Biochemist: A loop phenylalanine stands out at this site, amid hydrophobic side chains and a few charged ones. The target is the molybdopterin synthase sulfur carrier subunit from Candidatus Aeolococcus gillhamiae.

Its sequence: MTGSAPPLEIRVLLFGMLRERLHAARLCIHEPVATVSELWDVVTTGRPDVATTRGSVRCACNLEYCQWDAPLTNGDEVAFMPPVCGG

The starting minibinder, 78 residues long: MALSREEVLKEIDEIRERHRSGDQEMEYLYRRLRKIVEKPTEKSAAEVREAIRKMKKLNPDMAAELEELKGDIEEYLQ

Backbone model:
Amino acid sequence: MTGSAPPLEIRVLLFGMLRERLHAARLCIHEPVATVSELWDVVTTGRPDVATTRGSVRCACNLEYCQWDAPLTNGDEVAFMPPVCGG
Amino acid sequence: MALSREEVLKEIDEIRERHRSGDQEMEYLYRRLRKIVEKPTEKSAAEVREAIRKMKKLNPDMAAELEELKGDIEEYLQ
């Protein structure tokens, strides 16, 4: 059983088609997530049409580009940035 | 003739104030640009170019002013 860790509070910023398809520019997530990848899974829960776009999305934690396996800390801000149109 | 970090930040902040739009992505890119200047890395010049390119699609007037400053920013980052 690996789910005993306390949930983190993470601010999520969504841009472009993510903002449009998920109908939110900002989210506040309170979940026991350990990595940016796990946060993405929470954010895209029930939306496999969005979840499958991960390969084209860049992520940043606290204004710095990061890897999908980057660890999260309580209070982090994470941005999911799809490619800019036409590009 | 290179600008100092403080001078570069001041120029960026003044450009943002002239073109304040309330757009969330523009504000995020502005915050990223400030952080790149505050804590430069070997990738900073490329990240500045990328940020300005994205800004051009969102706010062409602000991006044009940042483009005029870009040489000074890149010189500072070196």
């Amino acid at each position: 059983m690996t789910g005993s860790a306390p949930p983190l509070e993470i601010r999520v910023l969504l841009f472009g088609m993510l903002r449009e398809r998920l109908h939110a520019a900002r989210l506040c997530i309170h979940e026991p997530v350990a990595t940016v990848s796990e946060l993405w899974d929470v954010v895209t829960t029930g939306r496999p049409d969005v979840a499958t776009t991960r390969g084209s999305v860049r992520c940043a934690c606290n204004l710095e580009y990061c890897q999908w396996d980057a660890p999260l800390t309580n209070g982090d801000e994470v941005a999911f940035m799809p490619p800019v149109c036409g590009g | 003739m290179a600008l100092s970090r403080e001078e570069v930040l001041k120029e960026i902040d003044e450009i943002r104030e002239r073109h304040r739009s309330g757009d969330q992505e523009m504000e995020y890119l502005y915050r990223r640009l400030r952080k790149i200047v505050e804590k430069p890395t070997e990738k900073s010049a490329a990240e500045v170019r990328e940020a300005i390119r994205k800004m051009k699609k969102l706010n062409p007037d602000m991006a044009a002013e940042l483009e005029e400053l870009k040489g000074d920013i890149e010189e500072y980052l070196q």

How do they meet?

Structural biologist: Every structure and every gain or loss in binding here is computed, with no measurement to confirm it. On binder helix 2, Q24 and E25 lie against that phenylalanine, target F15, while Y28 covers target L13, F15, L63 and A79. Binder R31, R32 and K35 gather around target L63. Helix 3 reaches target R58, Y65 and V84.

Biochemist: How is binding affected by mutating the binder from Q to I at position 24 and E to I at position 25?

Structural biologist: Negatively, in the prediction. Binder Q24 hydrogen-bonds to the backbone of target L14 and A25, which an isoleucine side chain cannot do. The binder settles differently, with I24 against target F15 and M81, and I25 against target A60, L63, Y65 and M81. The start remains the running best.

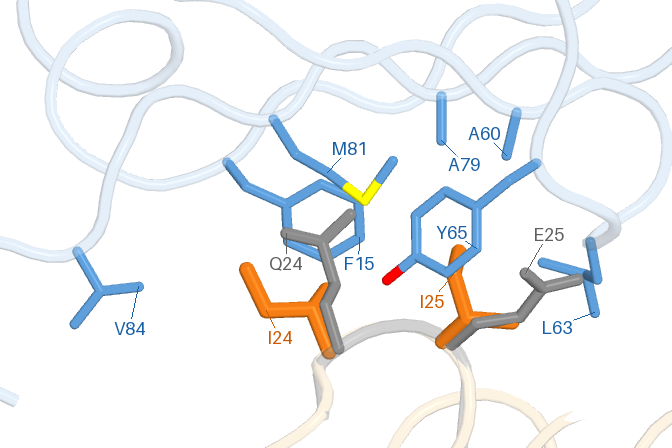
Q to I at position 24 and E to I at position 25, with the old binder overlaid on the new pose, old side chains gray, new ones orange, and target residues including F15, L63 and M81 blue. Throughout, dashed lines are the polar contacts of just the one model drawn; the discussion ignores those that don't recur across predictions.

Biochemist: How does binding shift, if at all, with E to D at position 25 and R to M at position 31?

Structural biologist: Predicted binding shifts sharply downward, and no reliable arrangement emerges. Aspartate shortens the side chain touching target F15, and methionine cannot keep binder R31's salt bridge to target E77. Either could contribute.

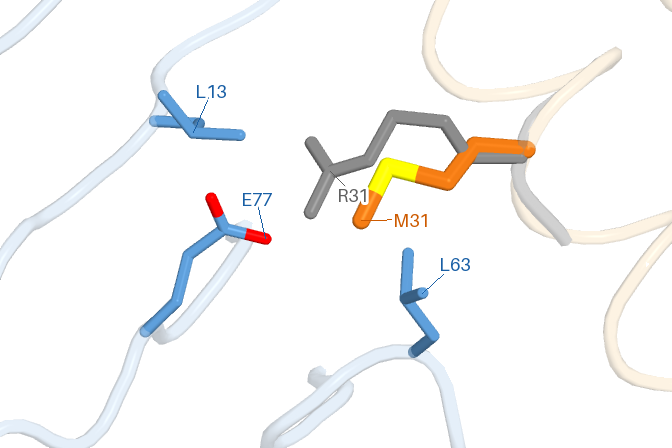
R to M at position 31, overlaid on the earlier pose, with target L13, L63 and E77.

Biochemist: With Y to A at position 28 and K to Y at position 35, would the complex be more or less stable?

Structural biologist: Far less stable, as modelled, with no convincing placement. Alanine removes the ring covering the target's hydrophobic patch, while tyrosine lacks the charge that pairs binder K35 with target E64. This variant cannot separate those losses.

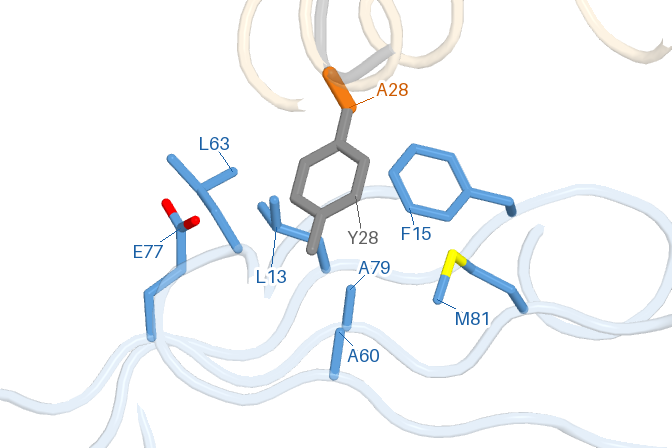
Y to A at position 28, overlaid on the earlier pose, with target L13, F15, L63 and A79.

Biochemist: Should R to V at position 31 go into affinity maturation?

Structural biologist: No; it is predicted to undermine binding severely, leaving the pose uncertain. Binder R31 lies along target L63 and pairs with target E77. Valine is short, uncharged and less suited to helices, so reach, charge or helix stability may matter.

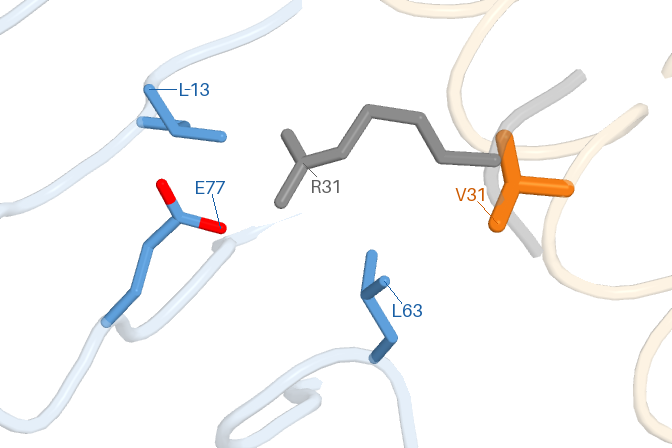
R to V at position 31, with target L13, L63 and E77.

Biochemist: How do E to I at position 25 and R to L at position 31 affect binding?

Structural biologist: Negatively, by prediction. Binder L31 has no lasting target contact, so the salt bridge is gone. The pose changes, and binder I25 again leaves target F15 for A60, L63, Y65 and M81. Isoleucine there may encourage a competing arrangement, though it never appears alone.

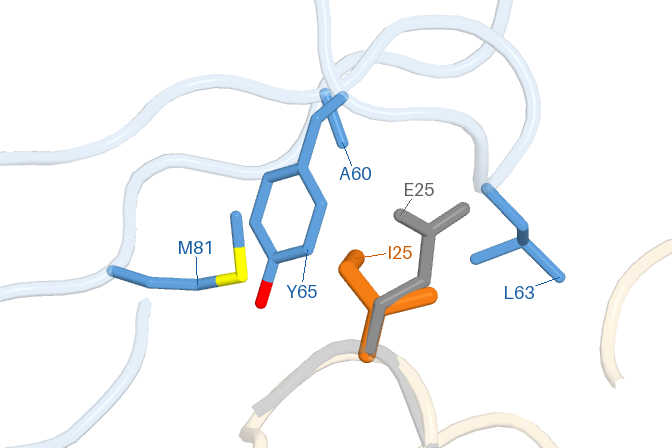
E to I at position 25, with the old binder overlaid on the new pose, beside target A60, L63, Y65 and M81.

Biochemist: Does binding shift with E to R at position 25?

Structural biologist: It shifts downward in the model. Arginine still touches target F15, and binder Q24 gains a hydrogen bond to target R19. However, binder R32 stops packing against target L63, and binder E50 loses hold of target Y65. Those losses may outweigh the gain.

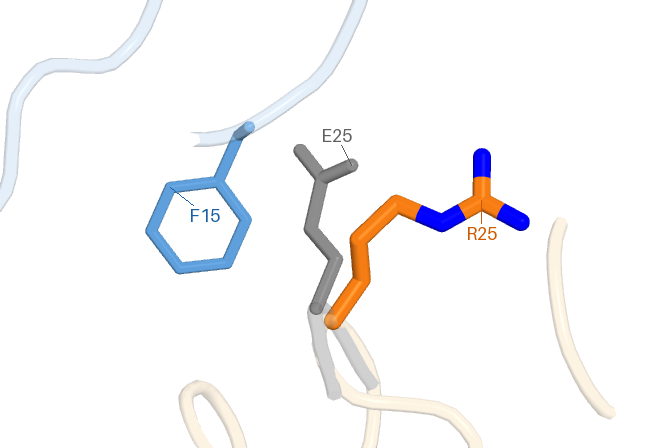
E to R at position 25, with target F15.

Biochemist: Would V in place of Y at position 28 make the complex more or less stable?

Structural biologist: Much less stable, the prediction says, with no dependable pose. Valine is hydrophobic but probably too small to span target L13, F15, L63 and A79 as tyrosine does.

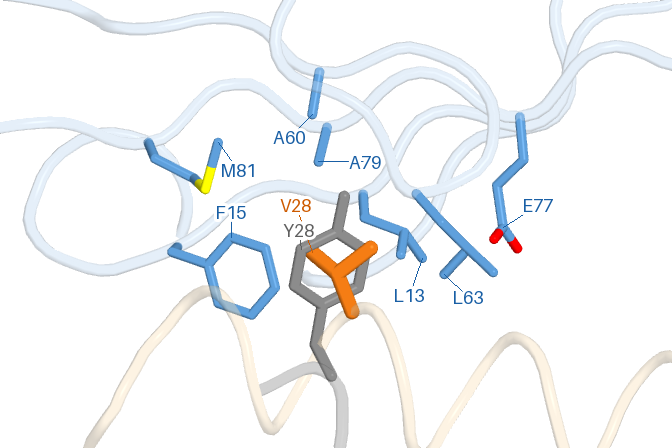
Y to V at position 28, with target L13, F15, L63 and A79.

Biochemist: Should Y to N at position 28 and R to Y at position 32 go forward?

Structural biologist: No; expected binding falls steeply, and the binder's placement is unresolved. Asparagine offers a small polar group to a hydrophobic patch. The variant also replaces binder R32, which hydrogen-bonds to target L63's backbone, so neither mutation can take all the blame.

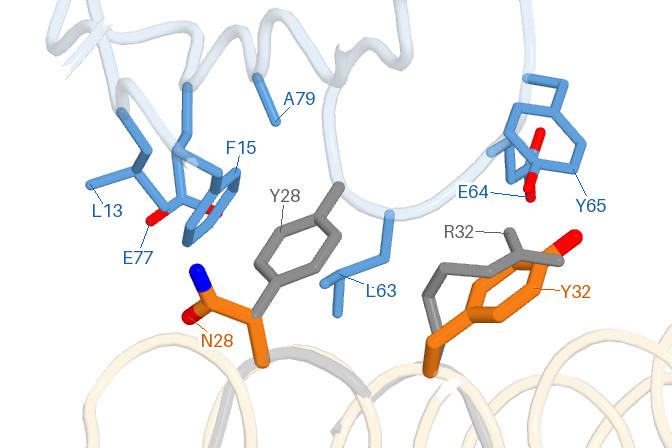
Y to N at position 28 and R to Y at position 32, overlaid on the earlier pose, with target F15, L63 and Y65.

Biochemist: How is binding affected by K to R at position 54?

Structural biologist: Positively, in the prediction. This helix 3 residue stays against target V84 but trades a hydrogen bond to target Y65 for one to target P82's backbone. Arginine's longer reach and guanidinium group plausibly suit that loop. Binder R32 gains a hydrogen bond to target Y65 as binder E50 loses its own, and binder L58 now meets target V84. This becomes the running best, and R54 carries forward.

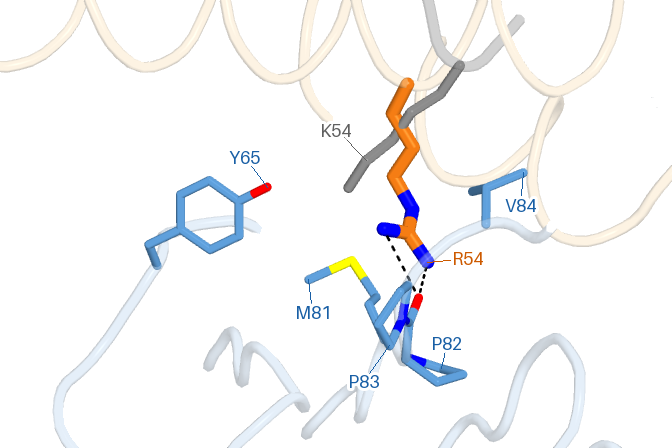
K to R at position 54, with target Y65, P82 and V84.

Biochemist: Can you tell me how binding shifts with Y to H at position 28 and K to V at position 35?

Structural biologist: Far downward, as computed, with no trustworthy pose. Histidine is smaller and more polar than binder Y28, which in the running best also touches target M81. Valine cannot reproduce binder K35's salt bridge to target E64 or its hydrogen bond to target N62's backbone. Both may hurt.

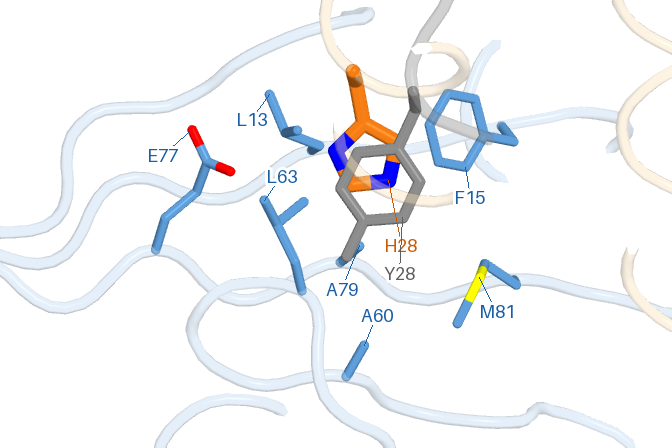
Y to H at position 28, with target L13, F15, L63 and M81.

Biochemist: With R to L at position 54, is the complex more or less stable?

Structural biologist: Less stable, by prediction. Leucine still touches target V84 but loses the hydrogen bond to target P82. Binder R32 and L58 lose contacts too. Hydrophobic contact alone seems insufficient here.

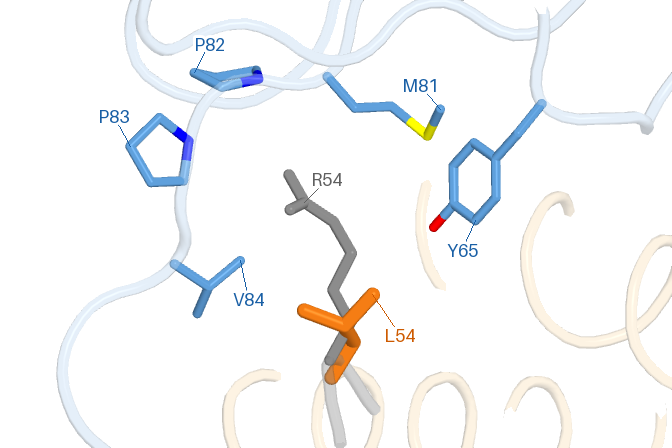
R to L at position 54, with target Y65, P82 and V84.

Biochemist: Does R to E at position 54 belong in affinity maturation?

Structural biologist: No; it is expected to weaken binding. Glutamate only grazes target V84, and the bond to target P82 disappears, consistent with a shorter side chain that cannot donate to a backbone carbonyl.

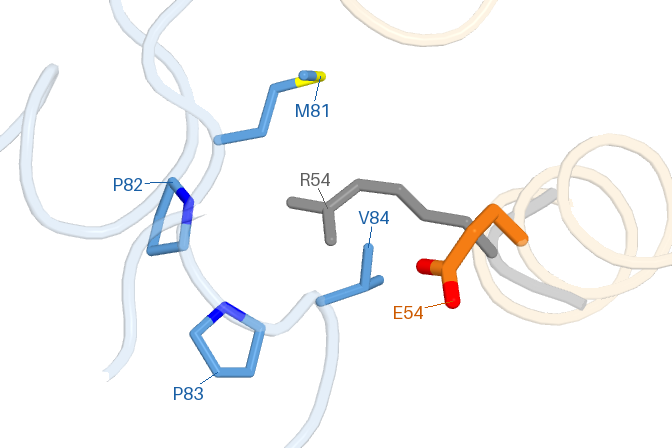
R to E at position 54, with target M81, P82, P83 and V84.

Biochemist: What effect do Y to D at position 28 and E to D at position 47 have on binding?

Structural biologist: A strongly negative predicted effect, with no clear bound arrangement. Burying a charge against the target's hydrophobic patch is probably costly at position 28. Shortening binder E47, which rests against target Y65, may add to that.

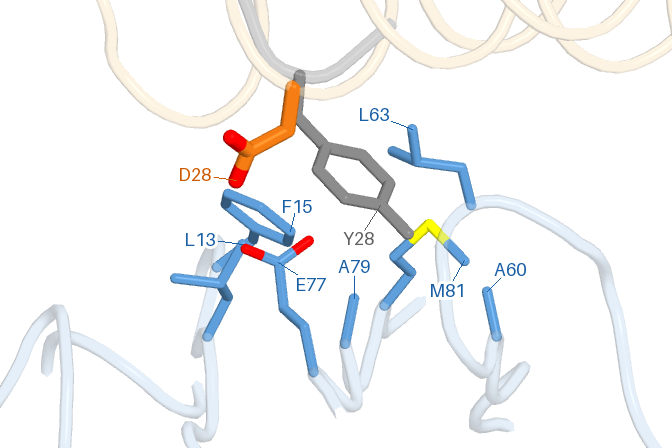
Y to D at position 28, overlaid on the earlier pose, with target L13, F15, L63 and M81.

Biochemist: Which way, if any, does binding shift with E to M at position 50?

Structural biologist: Downward, as modelled. On helix 3, both side chains lie against target Y65, so the contacts don't explain the decline.

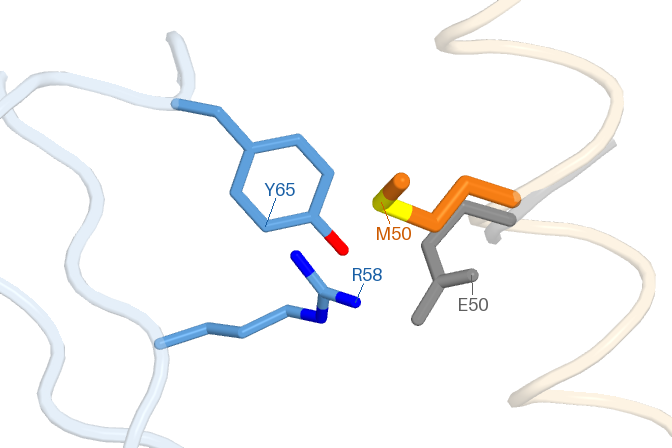
E to M at position 50, with target R58 and Y65.

Biochemist: Would R to E at position 32 and R to F at position 54 leave the complex more or less stable?

Structural biologist: Far less stable in the prediction, with no credible placement. Neither new side chain can donate the arginines' hydrogen bonds to the backbone of target L63 and P82. Glutamate might also repel target E64, but the effects aren't separable.

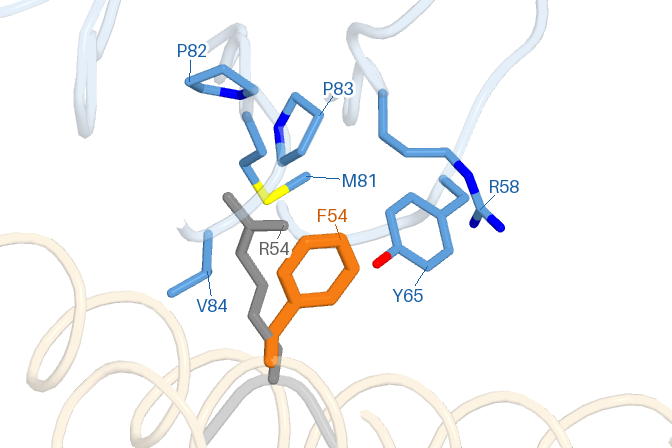
R to F at position 54, overlaid on the earlier pose, with target Y65, P82 and V84.

Biochemist: Should E to D at position 47 go forward by itself?

Structural biologist: No; computed binding weakens. One methylene shorter, aspartate scarcely reaches target Y65 from helix 3, and binder R32 loses its hydrogen bond to that tyrosine. With charge unchanged, length seems to matter.

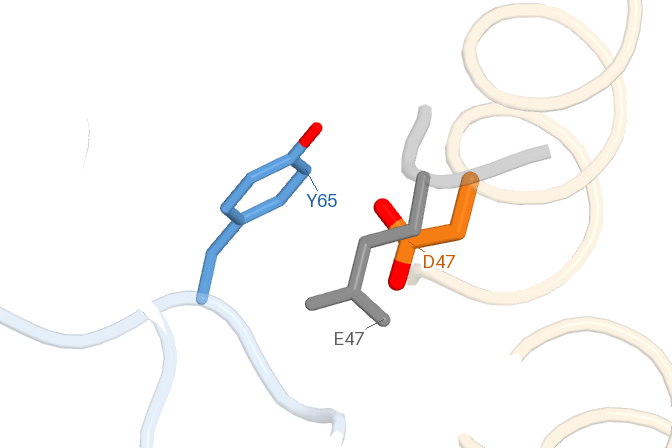
E to D at position 47, with target Y65.

Biochemist: How is binding affected by R to M at position 32 and I to V at position 52?

Structural biologist: Very positively, in the prediction. Methionine gives up arginine's hydrogen bonds but stays against target L63 and Y65, whose nonpolar surfaces may prefer a flexible, uncharged neighbor. Binder Y28 now reaches target A60, and binder E47 hydrogen-bonds to target Y65's backbone. Position 52, on helix 3, has no persistent target contact before or after, but could adjust internal packing, so neither mutation gets sole credit. Both join R54 in the running best.

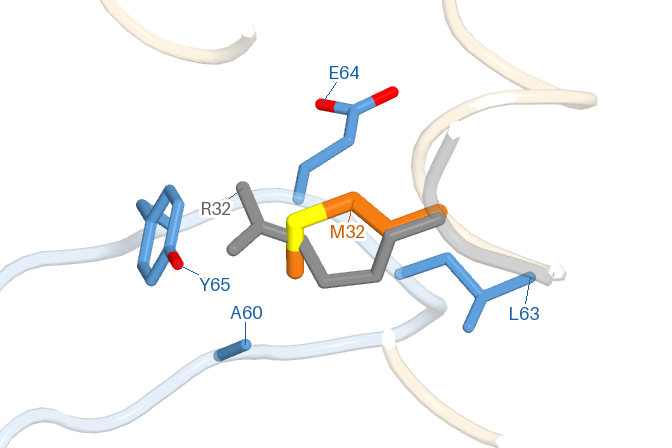
R to M at position 32, with target A60, L63, E64 and Y65.

Biochemist: Is there any shift with K to E at position 70?

Structural biologist: Predicted binding hardly shifts. This position is on helix 4, where neither side chain keeps contact with the target, which probably explains why reversing the charge is tolerated. The running best keeps K70.

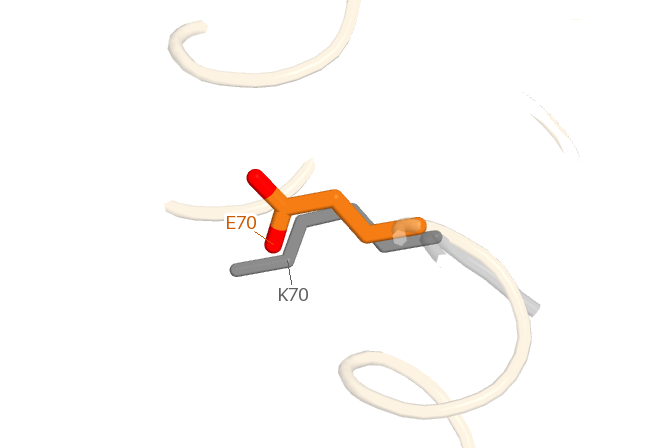
K to E at position 70, with no target residue near enough to draw.

Biochemist: If Y to F at position 28 went in, would the complex be more or less stable?

Structural biologist: Less stable, as computed. Both rings touch target L13, F15, A60, L63, A79 and M81. The hydroxyl apparently helps, but the contacts don't show how.

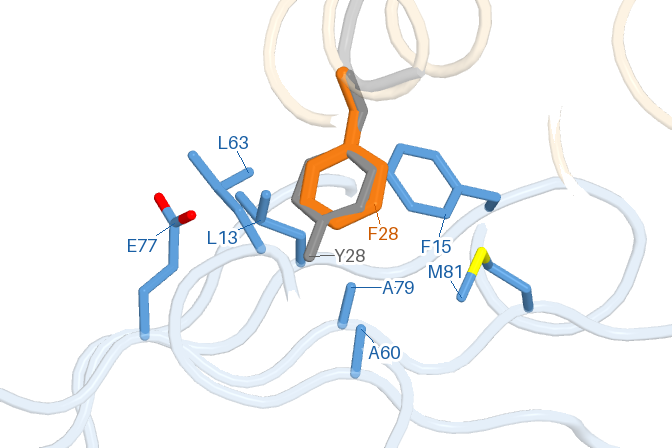
Y to F at position 28, with target L13, F15, L63, E77 and M81.

Biochemist: Which design comes out best overall?

Structural biologist: The one combining R to M at position 32, I to V at position 52 and K to R at position 54. It is predicted to bind far better than the start, with a confidently modelled interface.

Its sequence: MALSREEVLKEIDEIRERHRSGDQEMEYLYRMLRKIVEKPTEKSAAEVREAVRRMKKLNPDMAAELEELKGDIEEYLQ

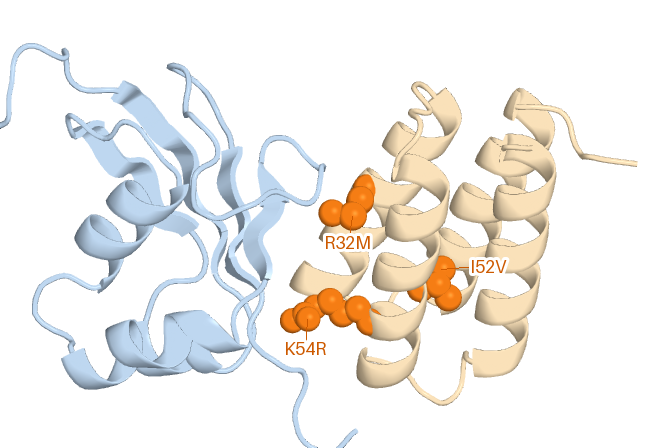
The final complex, with the target pale blue, the binder pale orange, and side chains that differ from the start as orange spheres.

Biochemist: So what does this target want from a binder?

Structural biologist: On binder helix 2, the predictions favor tyrosine at 28, spread across the hydrophobic patch around target F15 and L63, and arginine at 31, paired with target E77. They favor methionine at 32 against target L63 and Y65, at least alongside valine at 52. Binder E25 is worth keeping beside target F15. So are Q24 there and K35 opposite target E64, though those two change only in paired mutations.

On helix 3, the predictions favor glutamates at 47 and 50 against target Y65, with binder E50 also pairing with target R58 in the final design. At 54 they favor arginine, which both lies against target V84 and hydrogen-bonds to target P82's backbone.

They disfavor shrinking position 28 or even removing its hydroxyl, shortening 47, and putting leucine or glutamate at 54. Nor do they reward hydrophobicity everywhere: variants with nonpolar replacements at 24, 25, 31 or 50 all have weaker predicted binding.